# Mutating a minibinder against a CLAVATA1 receptor kinase

The site on this target posed a mixed chemical problem: phenylalanine, tryptophan and proline side chains offered nonpolar surface, while glutamates and lysines lay close beside them. A binder had to cover the former while accommodating the charges of the latter. The target was the CLAVATA1 receptor kinase of Perkinsela sp. CCAP 1560/4, possibly a single domain of it. All structures and outcomes here were computed rather than measured, so effects on binding are at best plausible predictions.

Target sequence: MMFPIFLLAHEHETFGQAHEFQLFLMRKILGARQARHPLHETRLVESDMREDDVCIWRGVQCTKGIVTGIVWKQGIRSISLQTVLYEWFPPSIETIDFERLCTRDYVETRCLPGKLRHFRVVACRLRGPFDMQTLPVLLEMLDIRKNDFSGVVHLDLLPQTIQIINLSGNRFTKALVCNHRLPVALQRAYLTQSDEVMFRCICTDEKTLDARLEVGNRSQ

Starting binder: MNRYIRPFLEFVLYKLAKDPDLTREQLKKYFFELIKAYEILAGIKLTDEEIRQIEKEFDEFFKN

Predicted starting complex, target first:
């Protein structure tokens, strides 16, 4: 009776490869400099703990040893990160919740994990364009408030699962909307930009914007 | 570009750097075994079309 033993050995090798893979990606997220230093300087692990188990890292959420979420919020008693690279998230991740992380990068949305349901990156000094048309297809919540994103956003190819969109406090200059293409699941989209930019939300198929779109509090 | 290809490909390149004698066929086998392991452990199911696209991109990357 070798069948049960063979299955156990095969699954053990599979777990080892997957765990090495996610550790590799999690270290890539930190960038080369932070990955070479002891992780306790970032406050992700205590100095007496194993750095090679990503599931014990502060803010990392796992299900059965697989990373499913990351919650990193920088402050007085929290983690201390210098760099976060947004292109290396493990594909298993369903939730990203960042706040006040210092970063110099932009977000390439086509690199975000395919299982992502909640993407919240608030006050992280992110800049450049943000491509709404390559968002993960299972995304339910997008909150990119209080960054320096700029340019034009297209709201006509949103994930059908999207419920909440918050683009507020950025530097977008224009949003293009087709009311008839807005997902049924959408509850609210907050589009108010920084006072420093002229922002227009343009509806291409009707005279008035869908009521779920909030453009701002009296920028009339 | 398939959003799954880059993480897996970079990991395979990392393994190749540690063992430069790996052949293209060995790397391809390793690559797809890793994807299968990820489907099992992470509960992701790739469609046949996604798998074909990933295979095409792997072959294009290593054709040189």
């Amino acid at each position: 009776m070798m069948f049960p033993i063979f299955l156990l050995a095969h699954e053990h090798e599979t777990f080892g490869q997957a765990h090495e893979f996610q550790l590799f990606l999690m270290r890539k997220i930190l960038g080369a400099r932070q990955a070479r230093h002891p992780l306790h300087e970032t406050r992700l692990v205590e100095s007496d703990m194993r750095e090679d188990d990503v599931c014990i890292w502060r803010g990392v959420q796992c299900t059965k040893g697989i990373v499913t979420g990351i919650v990193w919020k920088q402050g007085i008693r929290s983690i201390s990160l210098q760099t976060v690279l947004y292109e290396w998230f493990p594909p298993s991740i369903e939730t990203i919740d960042f706040e006040r992380l210092c970063t110099r990068d932009y977000v390439e949305t086509r690199c975000l994990p395919g299982k992502l349901r909640h993407f919240r990156v608030v006050a992280c000094r992110l800049r450049g364009p943000f491509d709404m048309q390559t968002l993960p297809v299972l995304l339910e919540m997008l909150d990119i408030r209080k960054n320096d994103f700029s340019g034009v956003v297209h709201l006509d190819l949103l994930p059908q699962t999207i419920q909440i969109i918050n683009l507020s406090g950025n530097r977008f200059t224009k949003a293009l909307v087709c009311n008839h293409r807005l997902p049924v699941a959408l509850q609210r989209a907050y589009l108010t930009q920084s006072d420093e930019v002229m922002f227009r939300c343009i509806c291409t198929d009707e005279k008035t914007l869908d009521a779920r779109l909030e453009v701002g509090n009296r920028s009339q | 570009m398939n959003r799954y290809i880059r993480p897996f490909l970079e990991f395979v390149l990392y393994k190749l750097a540690k063992d430069p004698d790996l052949t293209r066929e060995q790397l391809k086998k390793y690559f797809f075994e890793l994807i299968k392991a990820y489907e099992i452990l992470a509960g992701i199911k790739l469609t046949d079309e996604e798998i074909r696209q990933i295979e095409k991109e792997f072959d294009e990357f290593f054709k040189n």

The 64-residue binder presented its first two helices to the site. In each round, a script mutated the running best, and the variant was compared with it. Mutations always refer to the binder.

## Round 1: Met1→Asp, Arg3→Lys, Ile40→Leu

In the N-terminal loop, Met1 grazed target Arg110, while Arg3 lay against target Arg110 and Pro136 and hydrogen-bonded to the backbone of Thr109, Leu112 and Thr134. Ile40, in helix 2, had no stable contact. The modelled interface improved, and all three mutations were carried forward.

The binder shifted, and neither Asp1 nor Lys3 held the target. Leu40 met target Phe15, and binder Glu10 gained a salt bridge to target Lys28. These gains may have outweighed the lost hydrogen bonds, though no single mutation could be credited.

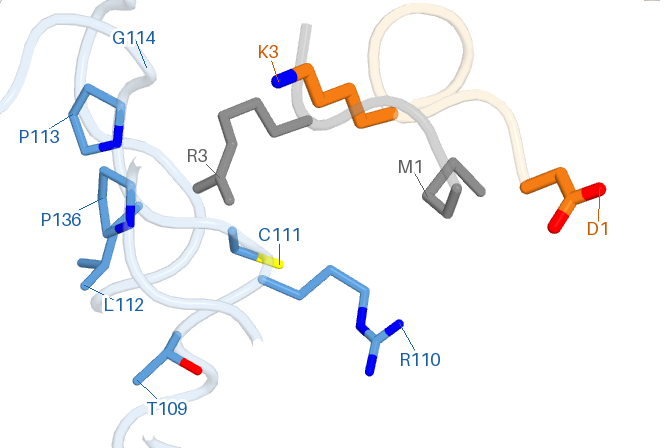
Arg3→Lys and Met1→Asp near target Arg110, Leu112 and Pro136, with old side chains gray, new ones orange and target residues blue. In every panel, a dashed line is a polar contact in that particular model; the text goes by what most predictions agree on, which may be fewer bonds.

## Round 2: Phe11→Arg

Phe11, in helix 1, rested on target Gln17, Glu20, Phe21 and Phe24. With arginine there, the modelled interface deteriorated sharply. The binder adopted a different pose, placing Arg11 against target Glu87, Trp88 and Cys111. A charged side chain was probably a poor match for the original aromatic patch.

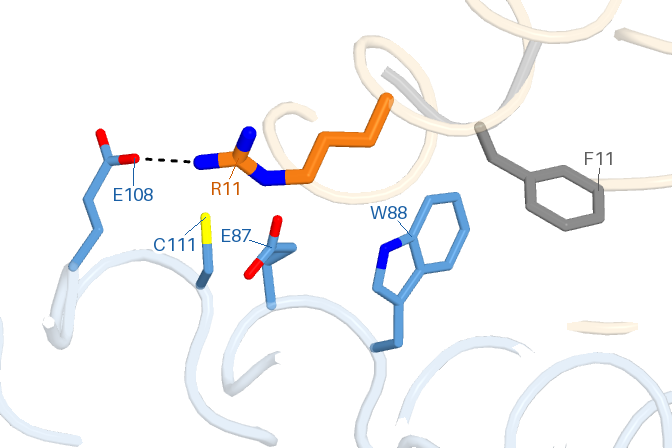
Phe11→Arg with target Glu87, Trp88 and Cys111, the old binder overlaid on the new pose.

## Round 3: Phe8→Lys, Phe11→Tyr, Asp19→Asn

Phe8, in helix 1, touched target Phe21, Phe11 covered the aromatic patch, and the loop residue Asp19 had no stable partner. A large deterioration of the modelled interface followed. In a shifted pose, Lys8 hydrogen-bonded to the backbone of target Glu87, Phe89 and Cys111, while Tyr11 and Asn19 made no lasting contact. The lysine may have drawn the helix away, but it was not tested alone.

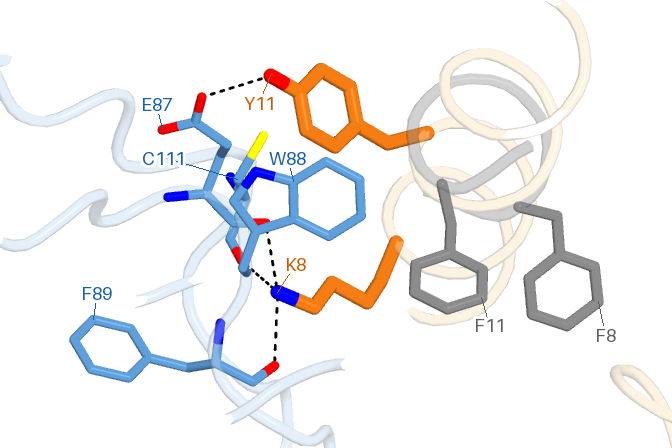
Phe11→Tyr and Phe8→Lys with target Glu87, Phe89 and Cys111, the old binder overlaid on the new pose.

## Round 4: Phe8→Leu, Arg24→Phe, Arg52→Lys

Phe8 lay on target Phe21, whereas Arg24 in helix 2 and Arg52 in helix 3 did not engage the target. The modelled interface was essentially unchanged, and the running best stayed. Leu8 kept the Phe21 contact and the other two positions remained free, suggesting that an aliphatic side chain could serve at position 8.

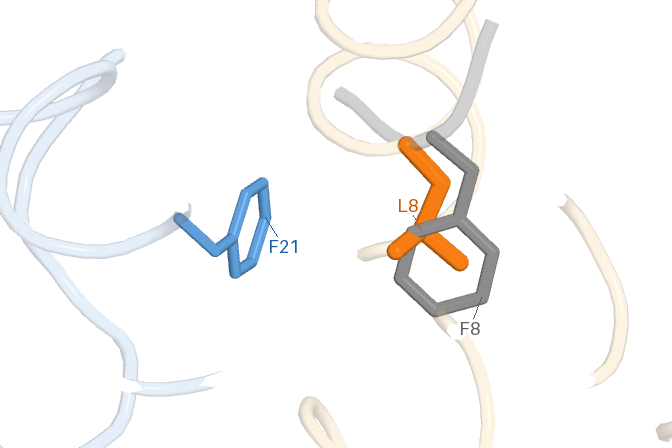
Phe8→Leu beside target Phe21.

## Round 5: Arg6→Met, Phe8→Leu, Glu33→Lys

In helix 1, Arg6 leaned on target Trp88 and Phe8 on Phe21. Glu33, in helix 2, sat near the like charge of target Glu13. Together the mutations left the modelled interface about level. Lys33 formed a salt bridge with Glu13 and Leu8 retained Phe21, but Met6 left Trp88 and binder Glu10 lost its bridge to target Lys28. Gains and losses may have cancelled.

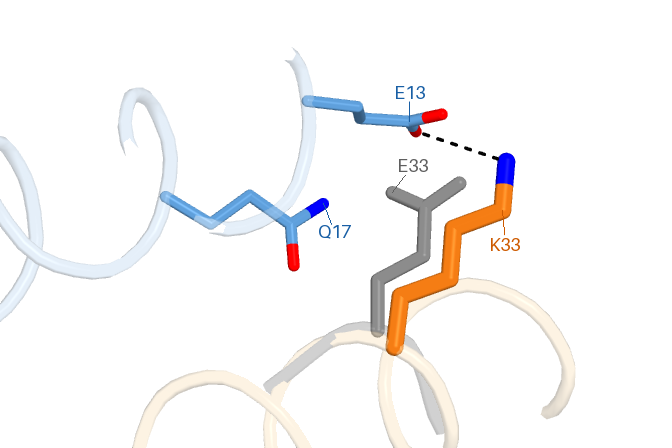
Glu33→Lys near target Glu13 and Gln17.

## Round 6: Glu10→Tyr

Glu10, in helix 1, lay against target Phe24 and Trp88 and paired with Lys28. The modelled interface deteriorated markedly. Tyr10 touched both rings but could not form the salt bridge, and binder Arg6 came off Trp88. These losses may have contributed, although both had also occurred in round 5 without a net penalty.

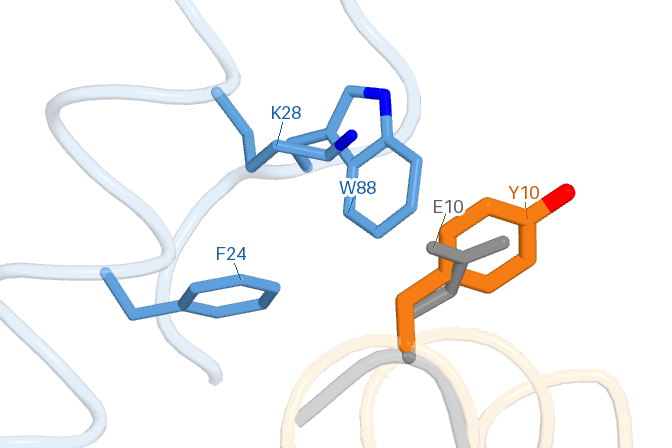
Glu10→Tyr among target Phe24, Lys28 and Trp88.

## Round 7: Phe11→Val, Leu40→Trp, Ala42→Trp

Phe11 covered target Phe21, Phe24 and their neighbours, while in helix 2 Leu40 touched target Phe15 and Ala42 touched Pro91. Here the modelled interface deteriorated severely, and the binder could not be placed with confidence. Shrinking position 11 while adding two bulky rings plausibly spoiled the fit, but no reliable contacts were available to show how.

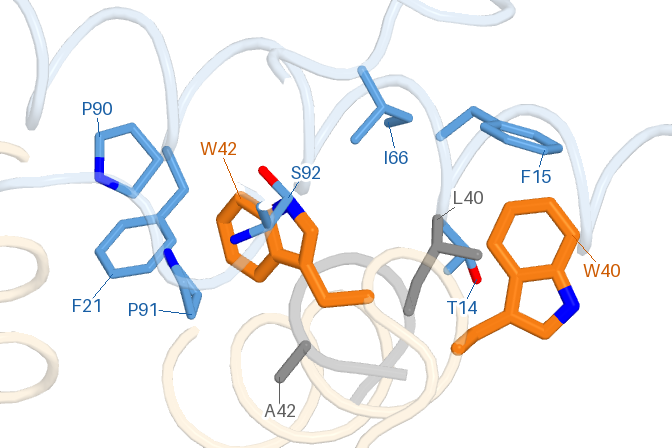
Ala42→Trp and Leu40→Trp near target Phe15, Ile66 and Pro91, the variant overlaid on the earlier pose.

## Round 8: Phe11→Leu

This mutation replaced the ring that spanned target Gln17, Glu20, Phe21 and Phe24 with a branched aliphatic group. The modelled interface deteriorated. Leu11 reached only the two phenylalanines, and binder Arg6 and Glu10 lost target Trp88, although Lys3 and Tyr4 found new contacts. Hydrophobicity alone seemed insufficient where a broad, flat ring had been.

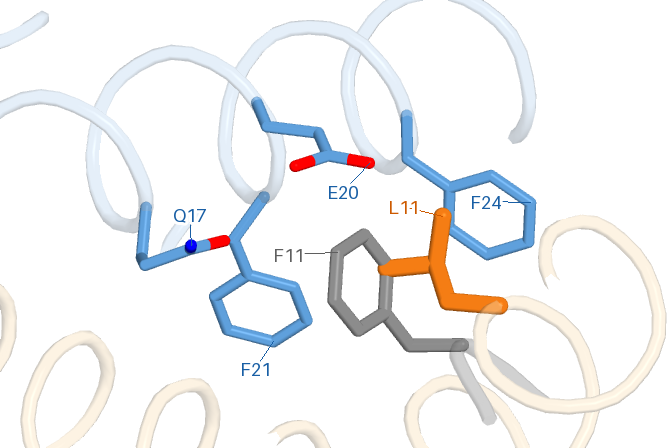
Phe11→Leu with target Gln17, Glu20, Phe21 and Phe24.

## Round 9: Phe11→Tyr, Ala37→Ile

Phe11 sat on the aromatic patch, and Ala37, in helix 2, met target Gln17 and Ala18. No appreciable change in the modelled interface resulted, so neither mutation was kept. Tyr11 stayed on target Phe21 and Phe24 and hydrogen-bonded to Glu20. Ile37 additionally reached Phe21, which binder Pro7 and Phe8 no longer touched. Tyrosine thus appeared tolerable in this pairing, perhaps because it preserved the ring.

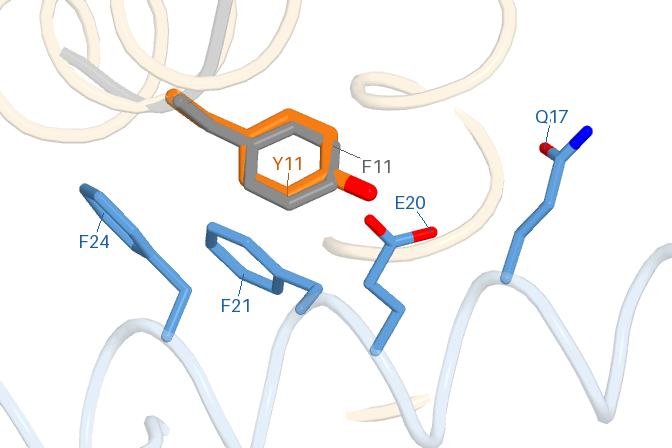
Phe11→Tyr with target Glu20, Phe21 and Phe24.

## Round 10: Phe11→Met, Tyr14→Phe

Phe11 and Tyr14, one helical turn apart, shared target Phe24, with Phe11 also covering Gln17, Glu20 and Phe21. The pair caused the modelled interface to deteriorate. Met11 kept all but Gln17 and Phe14 kept Phe24, but binder Lys15 lost its salt bridge to target Glu20. The result was consistent with a preference for a ring at position 11, though Phe14 may have contributed.

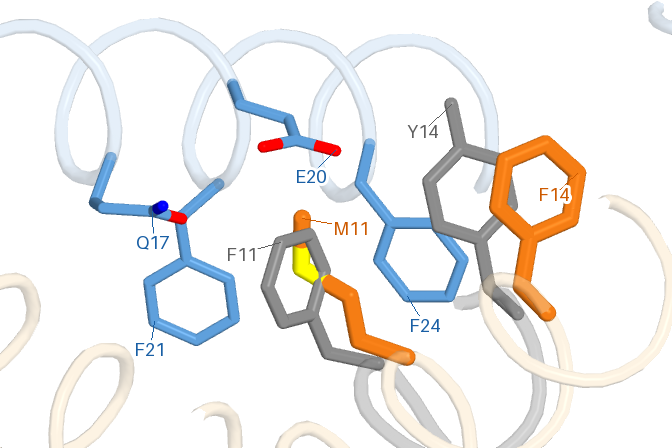
Phe11→Met and Tyr14→Phe near target Glu20, Phe21 and Phe24.

## Round 11: Glu33→Lys

The charge of Glu33, close to target Glu13, was now reversed on its own. The modelled interface held steady, and the mutation was not retained. Lys33 formed a salt bridge with Glu13 and touched target Gln17. Ion pairs exposed to water often contribute little, which may have been the case here.

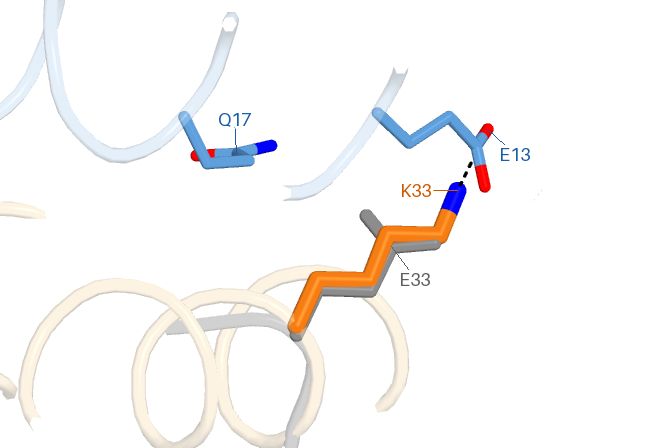
Glu33→Lys beside target Glu13 and Gln17.

## Round 12: Asp21→Gly, Lys36→Pro

Binder Asp21 lay in a loop with no stable target contact, and Lys36, in helix 2, only brushed target Thr14. The modelled interface improved, making this variant the running best. Gly21 and Pro36 added no contacts, but binder Lys3 gained a hydrogen bond to the backbone of target Leu112, while Leu41 lost target Phe21. Glycine loosens a backbone and proline can bend a helix, so a subtle change of shape was possible; the contacts gave no clear explanation.

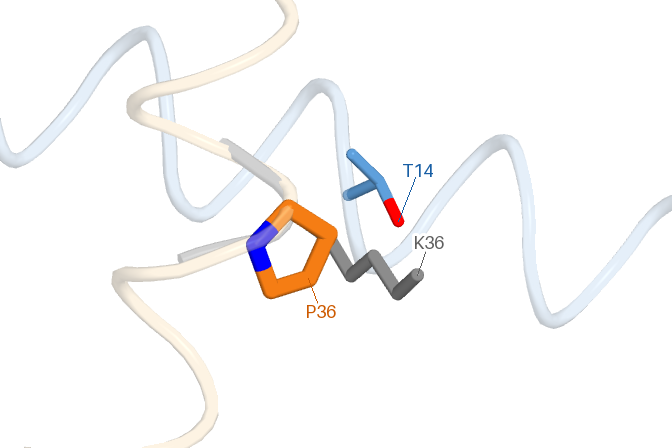
Lys36→Pro near target Thr14.

## Round 13: Pro7→Val, Glu10→Tyr, Ala42→Val

Pro7, in helix 1, touched target Phe21 and Trp88; Glu10 met Phe24, Trp88 and Lys28; and Ala42 rested on Pro91. This combination made the modelled interface deteriorate substantially. Both valines preserved their predecessors' contacts, but Tyr10 kept only Phe24. Binder Arg6 also lost target Trp88, and Leu41 lost Ser92. The resemblance to round 6 suggested a role for Tyr10, without clearing the valines.

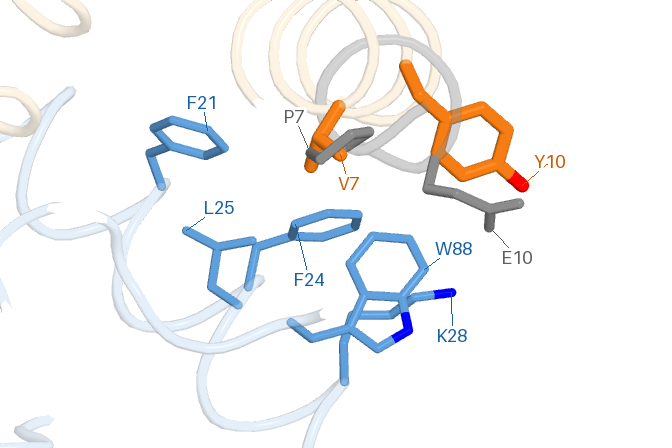
Pro7→Val and Glu10→Tyr with target Phe21, Phe24, Lys28 and Trp88.

## Round 14: Tyr14→Asp

Tyr14, in helix 1, lay against target Phe24. With aspartate in its place, the modelled interface improved, and the mutation was carried forward. Asp14 still touched Phe24, so the contacts did not account for the gain. A large ring was apparently unnecessary here, and a small polar group may have suited the edge of the patch better.

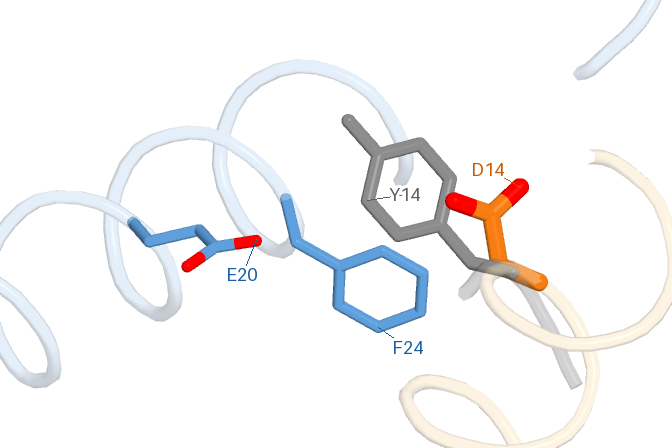
Tyr14→Asp near target Glu20 and Phe24.

## Round 15: Glu10→Tyr, Glu33→Lys

Glu10 still contacted target Phe24, Trp88 and Lys28, and Glu33 now rested on Gln17. The modelled interface remained much the same, as did the running best. Tyr10 kept both rings without the salt bridge, and Lys33 kept Gln17. The cost of Tyr10 therefore seemed to depend on context: Lys33 or the mutations adopted since round 6 may have offset it.

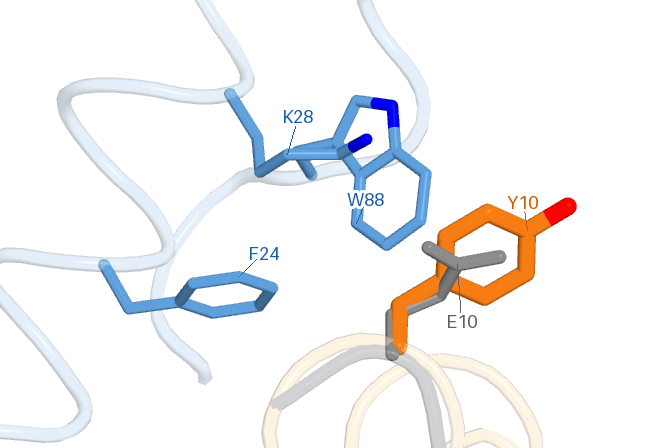
Glu10→Tyr beside target Phe24, Lys28 and Trp88.

## Round 16: Glu10→Tyr, Leu34→Val

Glu10 had the same partners, while Leu34, in helix 2, lay on target Phe21. This time the modelled interface deteriorated. Tyr10 again kept the rings but not Lys28, and Val34 kept Phe21. However, binder Pro7 lost target Trp88, and Lys3 lost its hydrogen bond to Leu112. Comparison with round 15 cast suspicion on the shorter valine, although Lys33 was also absent.

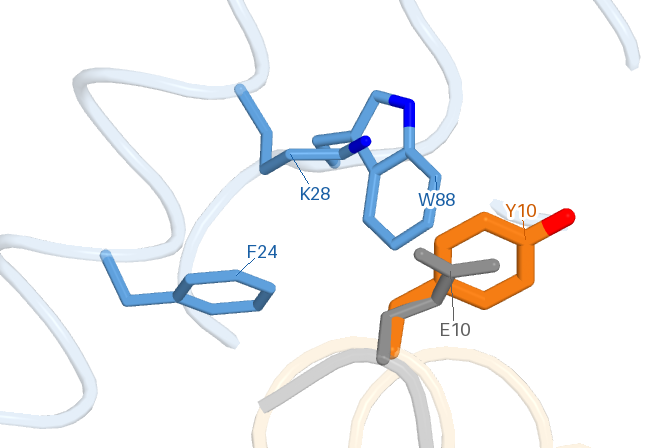
Glu10→Tyr with target Phe24, Lys28 and Trp88.

## Round 17: Phe8→Leu, Leu34→Val

Phe8 and Leu34 approached target Phe21 from different helices. Making both smaller led the modelled interface to deteriorate. Each replacement still touched Phe21, as did binder Tyr38 and Leu41, but Pro7 lost target Trp88 and Glu33 lost Gln17. Since Leu8 had been tolerated earlier, Val34 was the likelier cause, perhaps through altered packing around Phe21.

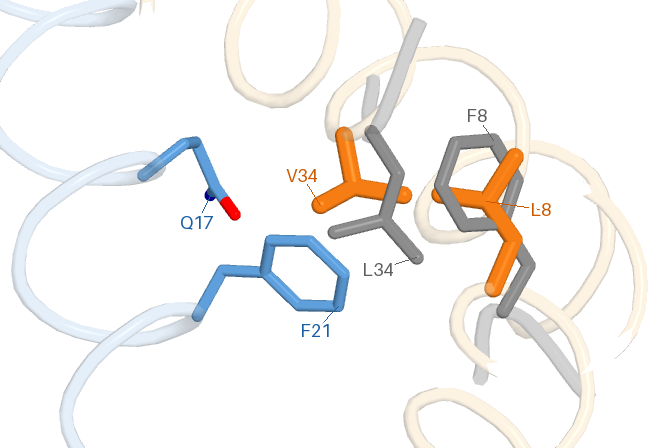
Leu34→Val and Phe8→Leu near target Gln17 and Phe21.

## Round 18: Pro7→Ala

Pro7 sat against target Phe21 and Trp88. The modelled interface neither improved nor deteriorated appreciably, and proline was kept. Ala7 touched both rings, suggesting that a small nonpolar side chain was sufficient.

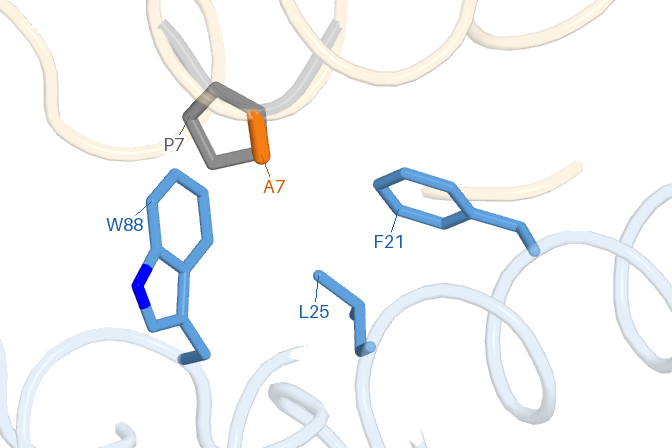
Pro7→Ala with target Phe21, Leu25 and Trp88.

## The final design

The best design overall came from round 14 and carried Met1→Asp, Arg3→Lys, Tyr14→Asp, Asp21→Gly, Lys36→Pro and Ile40→Leu. Its modelled interface was confidently predicted and greatly improved over the start.

Final binder: DNKYIRPFLEFVLDKLAKDPGLTREQLKKYFFELIPAYELLAGIKLTDEEIRQIEKEFDEFFKN

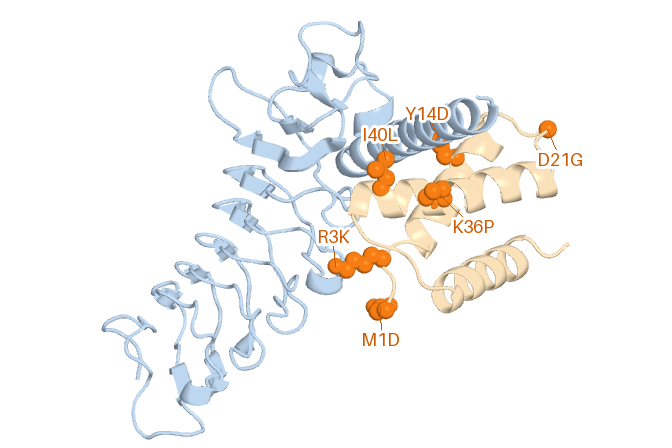
The final complex, with the target pale blue, the binder pale orange and side chains differing from the start as orange spheres.

## What the target wanted from a binder

The predictions favored nonpolar coverage of target Phe21, Phe24 and Trp88. Binder position 11 did best with an aromatic ring: phenylalanine, or tyrosine in one pairing. Position 7 accepted proline or alanine, position 8 accepted phenylalanine or leucine, and leucine appeared preferable at 34. Further along helix 2, Ala37, Tyr38, Leu40, Leu41 and Ala42 together covered target Phe15, Ala18, Ile66 and Pro91, although none was tested alone.

Around this core, the best model paired binder Arg6, Glu10 and Lys15 with target Glu87, Lys28 and Glu20, respectively. Glutamate was the safer choice at position 10, aspartate outperformed tyrosine at 14, and an extra salt bridge from 33 brought no predicted benefit.

The predictions argued against charged or aliphatic residues at position 11 and, depending on context, tyrosine at 10. More tentatively, because they appeared only in combinations, they disfavored lysine at 8, valine at 34 and tryptophans at 40 and 42.